# Side-chain changes in a minibinder against a Bacteroidales cyclic nucleotide-binding domain-containing protein

The target is a cyclic nucleotide-binding domain-containing protein from Bacteroidales: METFEECLCRRSGLTMEEVEALKAHMTRLEIQKGETLVRKGGRNTNIYIIVKGIWRASYINTDGNDITLWFASKGDLLFSSWCFVGNVPSMITLESMSDSVVYGISREAAEEFFMSSVEAARIGRRLYEKEIFEVERWLLGSGAPKARDRYETLLAEKAELLQHVPLKYIASYLFITPQSLSRIRAELARGEGKRHSV

The starting binder has 88 residues: SDDDDKEEDLEWSKGMLEKLEIVKRRLLAFLYMLAKSDPARAKKIAKLIAFLVKEFIKKMAPEVREEAKKLRKDFKDSFNKIIEELNK

Here is the predicted structure of the unmutated complex.
């Protein structure tokens, strides 16, 4: 299994030395399943990186429904852009779906570190570029209008979600009912031979 | 069935439109942070994102495309404002 440090090196293009420098400016936290880093209406200007665990970003839409925006896992950043950049209450909730380990840093300390040298600035740039790339991948994967295709993409990229995330949140993420998701999963299980090796 | 597929496509499109507003803010946050140290790179990436979103809109149900185009325009305008502010 790939370590957190190896994951960051691979995904961000950071050297191991750069990953260790980043860690030295952050605080390691253990967080229990079901805890939040921020709730809608709350304030938390810190930014975190997931060492271990599955997280859900969600919001309550105008109809009052809980909508899953994305999932985050090892190597992903966790923060509310409302709090971190906008300095206003969060419109989203960040909730742990599993026992987790994260590194955290305050907005002020992160800015100070990334502006302290050319080397530190490179670390910040690589992390933010990686996150932008993940949004691009999210757009491309979410571009499949058929729910089965969206589910298969999710499985190919984040299969571990099924071990930790209730199916209702996966269904919410895919814009389908839990019943429709159950049907898709049953069809895939029965569809031996329909999904061909490529 | 085809009727189920059409209903799922419309529901997906409406749900995606709601998510894109929030994702836009997250994306602008990353671009703001990147532009503080490398505005030229941030500009290149913002152009690529705008292109990808344009292609993404084509996959959405026709009923939501005009609103999605407005969201894409707002992303571009917001990014340009970020660049203008950082140049001062």
């Amino acid at each position: 299994m790939e370590t957190f440090e190896e994951c960051l090196c691979r995904r961000s293009g950071l050297t191991m030395e750069e990953v260790e420098a980043l860690k030295a400016h952050m605080t390691r936290l253990e967080i229990q399943k079901g805890e939040t880093l921020v709730r809608k209406g709350g304030r938390n200007t810190n930014i975190y990186i997931i060492v271990k665990g599955i997280w859900r970003a969600s919001y309550i839409n105008t109809d009052g429904n809980d909508i899953t925006l994305w999932f985050a896992s090892k190597g992903d950043l966790l923060f509310s852009s409302w709090c971190f950049v906008g300095n206003v209450p969060s419109m989203i909730t960040l909730e742990s779906m599993s026992d987790s380990v994260v590194y955290g840093i305050s907005r002020e300390a992160a800015e100070e570190f990334f502006m302290s040298s050319v080397e530190a600035a490179r670390i910040g740039r690589r992390l933010y570029e990686k996150e932008i790339f993940e949004v691009e991948r999210w757009l491309l994967g979410s571009g499949a209008p058929k729910a089965r295709d969206r589910y298969e993409t999710l499985l190919a990229e984040k299969a571990e979600l099924l071990q930790h995330v209730p199916l209702k949140y996966i269904a919410s993420y895919l814009f389908i009912t839990p019943q429709s998701l159950s049907r898709i999963r049953a069809e895939l299980a029965r569809g031996e031979g329909k999904r061909h090796s490529v | 069935s085809d009727d189920d597929d059409k209903e799922e496509d419309l529901e997906w499109s409406k749900g995606m439109l709601e998510k894109l507003e929030i994702v836009k803010r997250r994306l602008l946050a990353f671009l703001y942070m990147l532009a503080k140290s490398d505005p030229a790179r941030a500009k290149k990436i913002a152009k690529l994102i705008a292109f990808l979103v344009k292609e993404f809109i084509k996959k959405m149900a026709p009923e939501v495309r005009e609103e999605a185009k407005k969201l894409r325009k707002d992303f571009k305008d917001s990014f340009n404002k970020i660049i203008e502010e950082l140049n001062k």

The site is rich in aromatic and hydrophobic target residues, including Tyr59, Trp70, Phe79, Trp82, Ile132, Trp138 and Phe175. Alongside them sit charged ones: Glu111, Arg125, Glu129, Glu131 and Glu136. The binder's first helix supplies most of the interface, while its second runs along the target from Glu129 to Gly143.

All structures here are predicted, and every effect on binding is computed from them, not measured. Each candidate is compared with the parent sequence, meaning the best design up to that point.

## 1. Aspartate 38 to serine

Changing aspartate 38 to serine is predicted to leave affinity about the same. Binder Asp38 sits in the loop between the two interface helices, resting against target Arg125. The shorter, neutral serine only grazes that arginine, and a distant salt bridge from binder Asp5 to target Lys146 also disappears. Neither contact seems to contribute much, and the parent sequence stays.

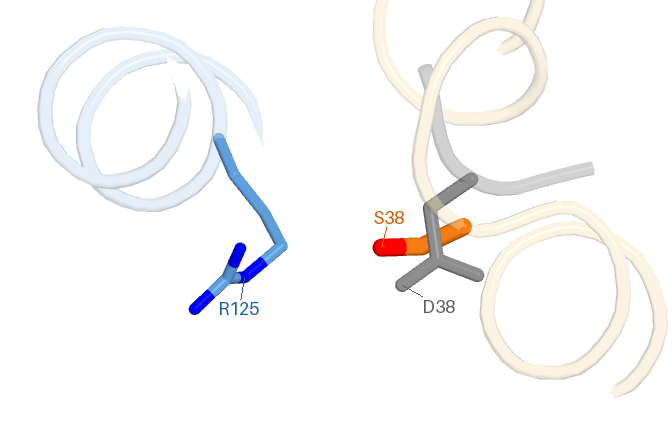
Aspartate 38 to serine beside target Arg125, with the old side chain in gray, the new one in orange and the target in blue. Only one of the repeated predictions is pictured each time, with dashes for its possible hydrogen bonds; the description keeps to bonds found in a majority of the models.

## 2. Lysine 36 to leucine

Here's the deal with the lysine 36 to leucine variant: it is predicted to bind worse. Binder Lys36, near the end of the first helix, forms a salt bridge with target Glu111. Leucine cannot pair with a carboxylate and finds no lasting partner. The missing charge pair is the likely cause, although other contacts go too, including the hydrogen bond from binder Glu18 to target Tyr59. Lys36 is kept.

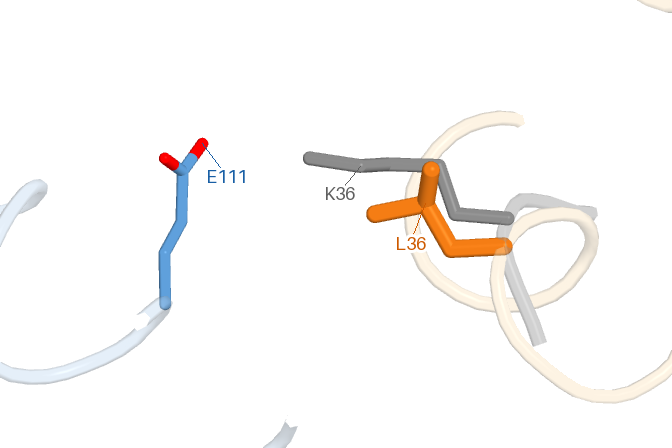
Lysine 36 to leucine, shown with target Glu111.

## 3. Glutamate 18 to asparagine

Computed against the parent sequence, glutamate 18 to asparagine comes out negative for binding. Binder Glu18, on the first helix, lies against target Tyr59 and hydrogen-bonds to it. Asparagine can make hydrogen bonds too, but it is shorter and uncharged, and here it hardly reaches the tyrosine. Polarity alone is apparently not enough, so the glutamate stays.

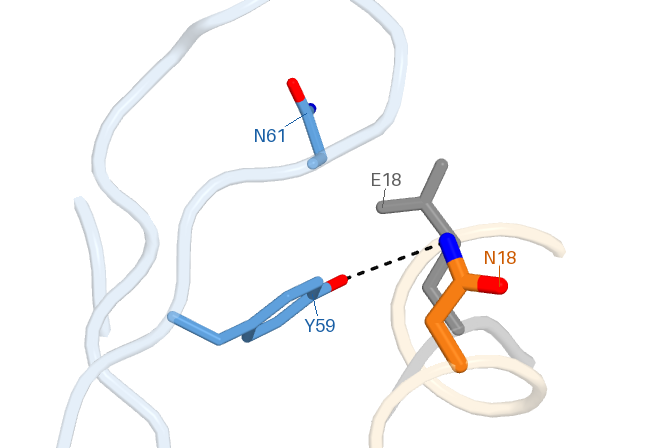
Glutamate 18 to asparagine, with target Tyr59 and Asn61.

## 4. Leucine 48 to lysine

The change under evaluation is leucine 48 to lysine, and the result is a tighter predicted binder than the parent sequence. On the binder's second helix, Leu48 only brushes target Glu136. Lysine lies along that glutamate and forms a salt bridge with it, which plausibly explains the gain: an acidic group now has a complementary neighbor. Hydrophobic contacts also shift, with binder Leu20 meeting target Trp138 and binder Val53 meeting target Leu139. Lys48 is carried forward.

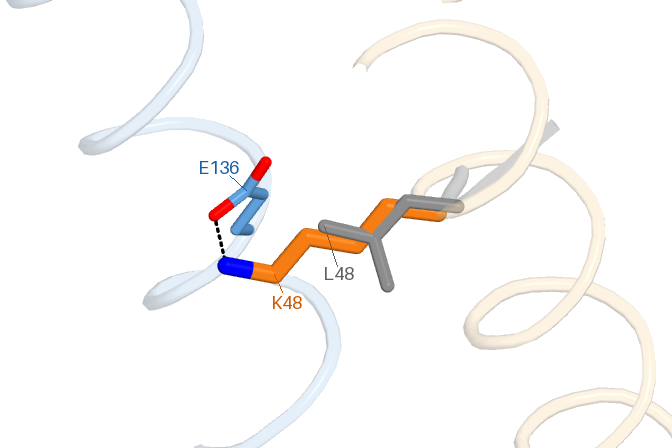
Leucine 48 to lysine, next to target Glu136.

## 5. Arginine 25 to lysine and leucine 27 to tyrosine

Carrying arginine 25 to lysine and leucine 27 to tyrosine, the binder is expected to be weaker than the parent sequence. Both positions are on the first helix. Lys25 touches target Trp82 as the arginine does, while Tyr27 keeps the leucine's contacts with target Ile132 and Val135 and adds a hydrogen bond to the backbone of Glu136.

However, binder Leu20 and Val53 lose their contacts with the target. The bulkier tyrosine may disturb the fit, but the effects of the two changes cannot be separated. Neither is kept.

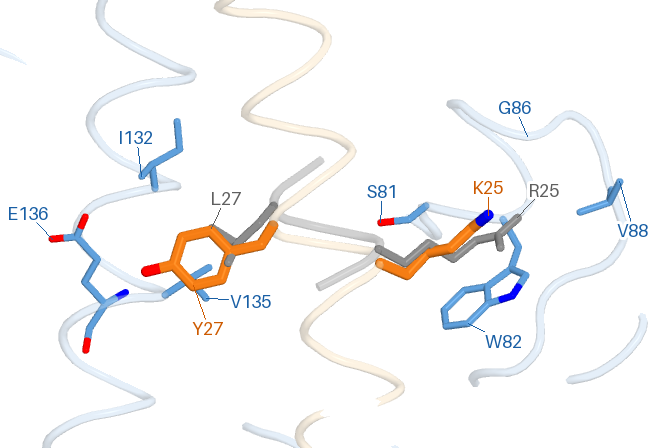
Arginine 25 to lysine and leucine 27 to tyrosine, with target residues including Trp82, Ile132, Val135 and Glu136.

## 6. Phenylalanine 30 to leucine

The phenylalanine 30 to leucine variant's modelled grip on the target is tighter than before. Binder Phe30 projects from the first helix among target Phe79, Tyr128, Glu131 and Ile132. Leucine keeps these neighbors except Tyr128, and elsewhere binder Met16 and Phe56 gain contact with target Ser142 while some hydrophobic contacts drop out.

The contacts alone do not explain the improvement. Perhaps a smaller hydrophobic side chain lets the helix seat more comfortably. Leu30 joins Lys48 in the parent sequence.

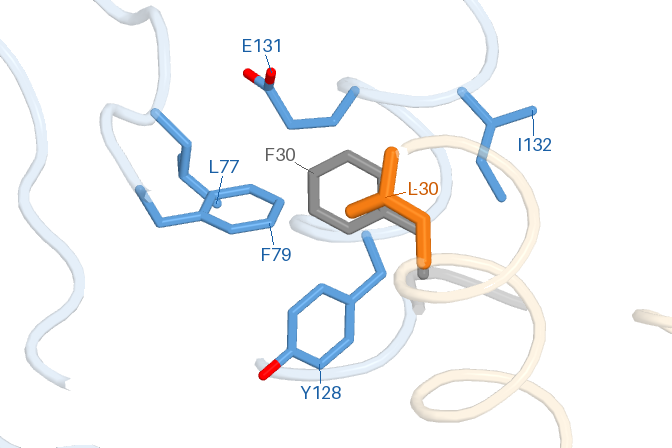
Phenylalanine 30 to leucine, among target Leu77, Phe79, Tyr128, Glu131 and Ile132.

## 7. Leucine 34 to tryptophan

Changing leucine 34 to tryptophan is predicted to reduce affinity sharply. Binder Leu34, late in the first helix, sits against target Arg125 and Glu129. Tryptophan touches both and reaches Ile132 as well, so no lost contact accounts for the drop. A reasonable guess is that the large, rigid indole fits poorly against this target helix. Leu34 stays.

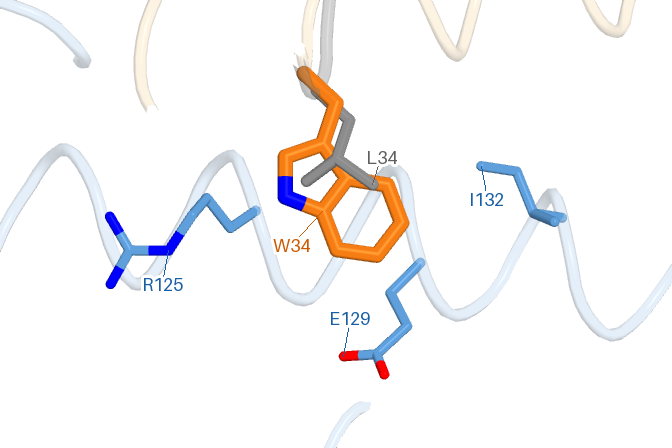
Leucine 34 to tryptophan, with target Arg125, Glu129 and Ile132.

## 8. Methionine 16 to leucine

The story with methionine 16 to leucine is that predicted binding is about the same. Binder Met16, on the first helix, contacts target Trp138 and Ser142, whereas leucine contacts Trp138 and Phe175. Elsewhere the first helix gains some contacts and the second loses some. Either hydrophobic side chain seems to suit this aromatic patch, and the parent sequence keeps Met16.

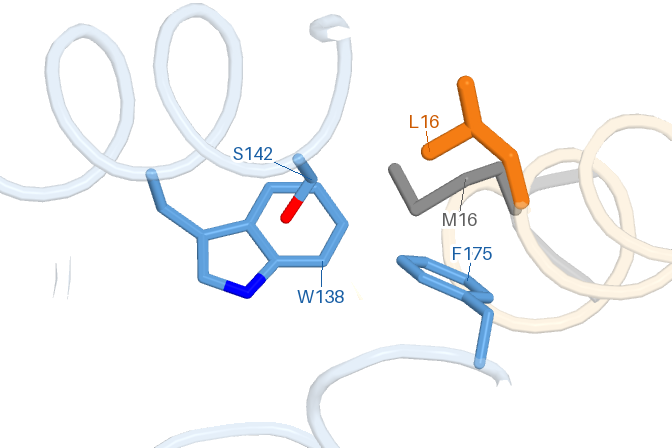
Methionine 16 to leucine, near target Trp138, Ser142 and Phe175.

## 9. Isoleucine 22 to phenylalanine

Computed against the parent sequence, isoleucine 22 to phenylalanine is flat for binding. Binder Ile22, midway along the first helix, nestles against target Tyr59, Leu69 and Trp82. The phenyl ring keeps these and extends to Ile92. Meanwhile, binder Lys19 trades its hydrogen bonds to the backbone of target Thr68 and Tyr173 for one to Leu69. Gains and losses may cancel, and Ile22 stays.

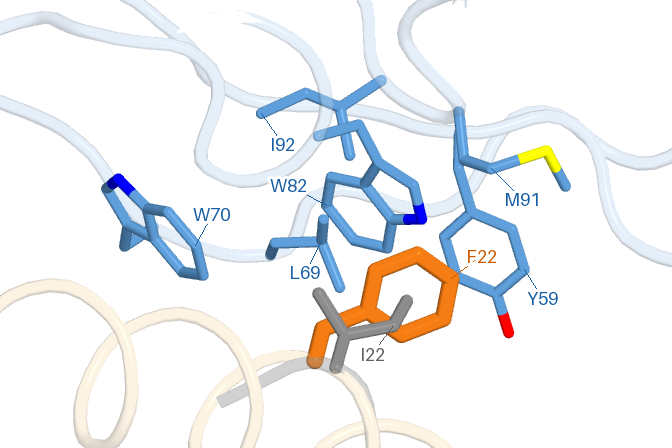
Isoleucine 22 to phenylalanine, with target residues including Tyr59, Leu69, Trp82 and Ile92.

## 10. Arginine 26 to valine and tyrosine 32 to leucine

Here it is arginine 26 to valine with tyrosine 32 to leucine being evaluated, and the candidate is modelled as about as tight as the parent sequence. On the first helix, binder Arg26 touches target Trp70 and Phe79, hydrogen-bonds to the Leu77 backbone and forms a salt bridge with Glu131. Valine retains only Trp70. At binder position 32, either residue touches target Val85.

The contacts do not explain why so much can be lost so cheaply. Possibly the arginine's bonds only just repay the cost of taking its charge out of water. Neither change is kept.

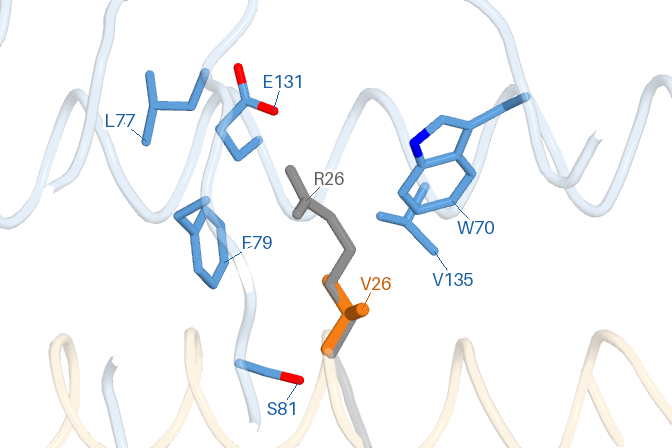
Arginine 26 to valine, with target residues including Trp70, Leu77, Phe79 and Glu131.

## 11. Tyrosine 32 to tryptophan

Carrying tyrosine 32 to tryptophan, the binder is expected to hold the target much as the parent sequence does. The larger ring on the first helix meets target Val85, just as tyrosine does, and gains no other partner. Extra aromatic surface appears to buy nothing here, so Tyr32 remains.

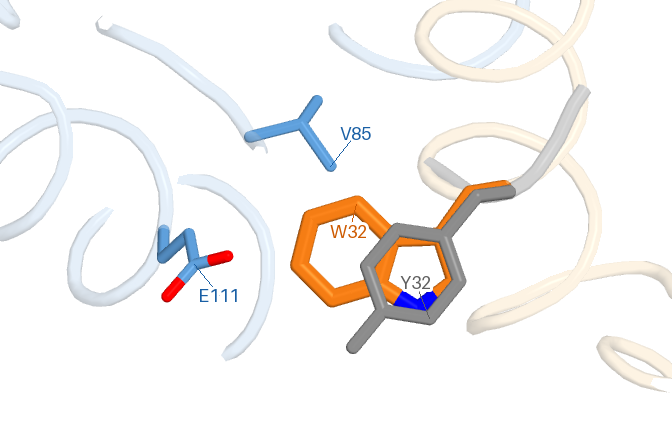
Tyrosine 32 to tryptophan, with target Val85 and Glu111.

## 12. Aspartate 9 to leucine and lysine 48 to tyrosine

With aspartate 9 to leucine and lysine 48 to tyrosine, the predicted grip is not appreciably tighter or looser. Binder Asp9, early in the first helix, only skims target Pro145, and leucine there makes no consistent contact. Binder Tyr48 replaces the salt bridge to target Glu136 with a hydrogen bond and also leans on Phe133. This suggests that a neutral polar partner can serve Glu136, though the tyrosine is not tested alone. The parent sequence is unchanged.

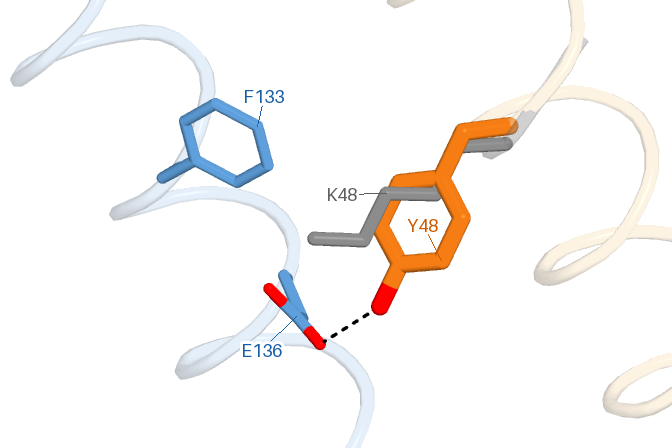
Lysine 48 to tyrosine, beside target Phe133 and Glu136.

## 13. Isoleucine 45 to lysine and lysine 48 to asparagine

Incorporating isoleucine 45 to lysine and lysine 48 to asparagine leaves predicted affinity roughly unaltered. Binder Ile45, on the second helix, touches target Glu129. Lysine there keeps that contact, adds Ile132 and takes over the salt bridge to Glu136, while binder Asn48 hydrogen-bonds to the same glutamate. The positive charge has moved by a helical turn and seems to do the same job. Neither change is carried forward.

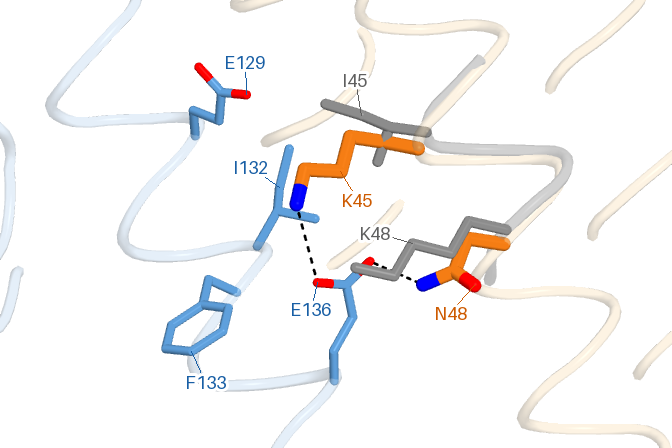
Isoleucine 45 to lysine and lysine 48 to asparagine, with target Glu129, Ile132, Phe133 and Glu136.

## 14. Aspartate 9 to arginine and phenylalanine 56 to isoleucine

Here's the deal with aspartate 9 to arginine plus phenylalanine 56 to isoleucine: the candidate is predicted to bind better. Binder Arg9, like the aspartate, scarcely meets target Pro145. On the second helix, Ile56 keeps the phenylalanine's contacts with target Leu139 and Gly143 but gives up Ser142. Elsewhere, binder Trp12 gains target Ala144, and binder Glu18 and Lys19 settle against target Tyr59.

A smaller residue at 56 might allow a closer fit, or the charge reversal at 9 might help indirectly. Neither can be credited alone, and both are carried forward.

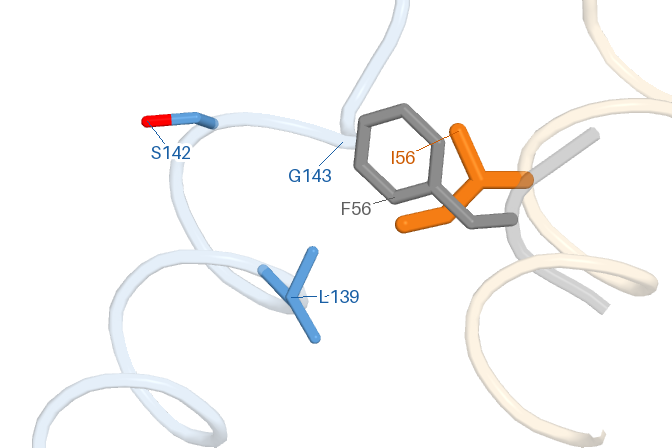
Phenylalanine 56 to isoleucine, with target Leu139, Ser142 and Gly143.

## 15. Tryptophan 12 to leucine and glutamate 18 to tryptophan

Computed against the parent sequence, tryptophan 12 to leucine with glutamate 18 to tryptophan is strongly negative for binding. Binder Trp12, on the first helix, hydrogen-bonds to the backbone of target Ser142 and spreads across Gly143, Ala144, Pro145, Arg150 and Phe175. Leucine, lacking the indole's breadth and its donor group, reaches only Phe175. Binder Trp18 touches target Tyr59 and Asn61 but loses the glutamate's hydrogen bond. Both changes could plausibly hurt, in unknown shares, and neither is kept.

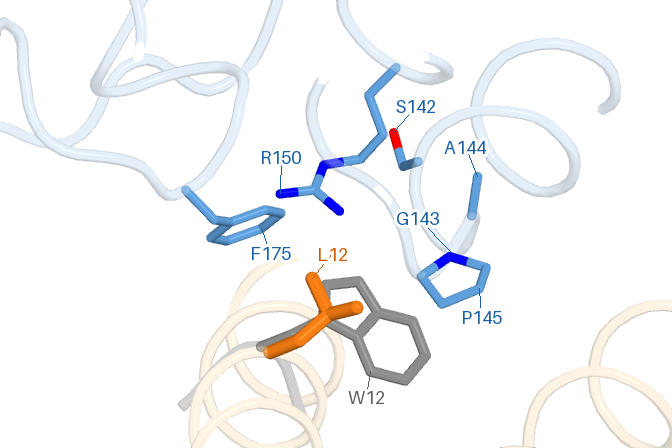
Tryptophan 12 to leucine, with target Ser142, Gly143, Ala144, Pro145, Arg150 and Phe175.

## The best design and what the target wants

The best design is candidate 14: SDDDDKEERLEWSKGMLEKLEIVKRRLLALLYMLAKSDPARAKKIAKKIAFLVKEIIKKMAPEVREEAKKLRKDFKDSFNKIIEELNK

It combines aspartate 9 to arginine, phenylalanine 30 to leucine, leucine 48 to lysine and phenylalanine 56 to isoleucine. It is predicted to bind far better than the starting binder, and its interface is modelled with confidence.

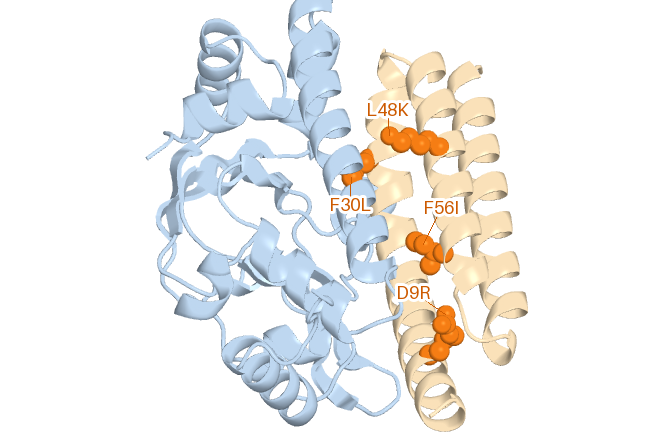
The whole final complex, with the target in pale blue, the binder in pale orange and side chains that differ from the start as orange spheres.

The predictions favor a first helix with moderately sized hydrophobic residues at binder positions 30 and 34, where leucine beats the aromatic alternative tried. They also favor keeping Trp12 against the target surface around Ser142 and Phe175, and Ile56 together with Arg9, although that evidence comes from paired changes.

Among polar contacts, they favor binder Glu18 for target Tyr59, binder Lys36 for target Glu111, and a charged or hydrogen-bonding partner for target Glu136, such as binder Lys48. Binder positions 16, 22 and 32 accept other hydrophobic residues without clear gain, and even Arg26 appears replaceable in the one pairing tried.

On these predictions, avoid tryptophan at 34, leucine at 36, asparagine at 18, Lys25 combined with Tyr27, and Leu12 combined with Trp18. Against this target, suitable size and well-placed polar groups seem to matter more than simply touching more residues.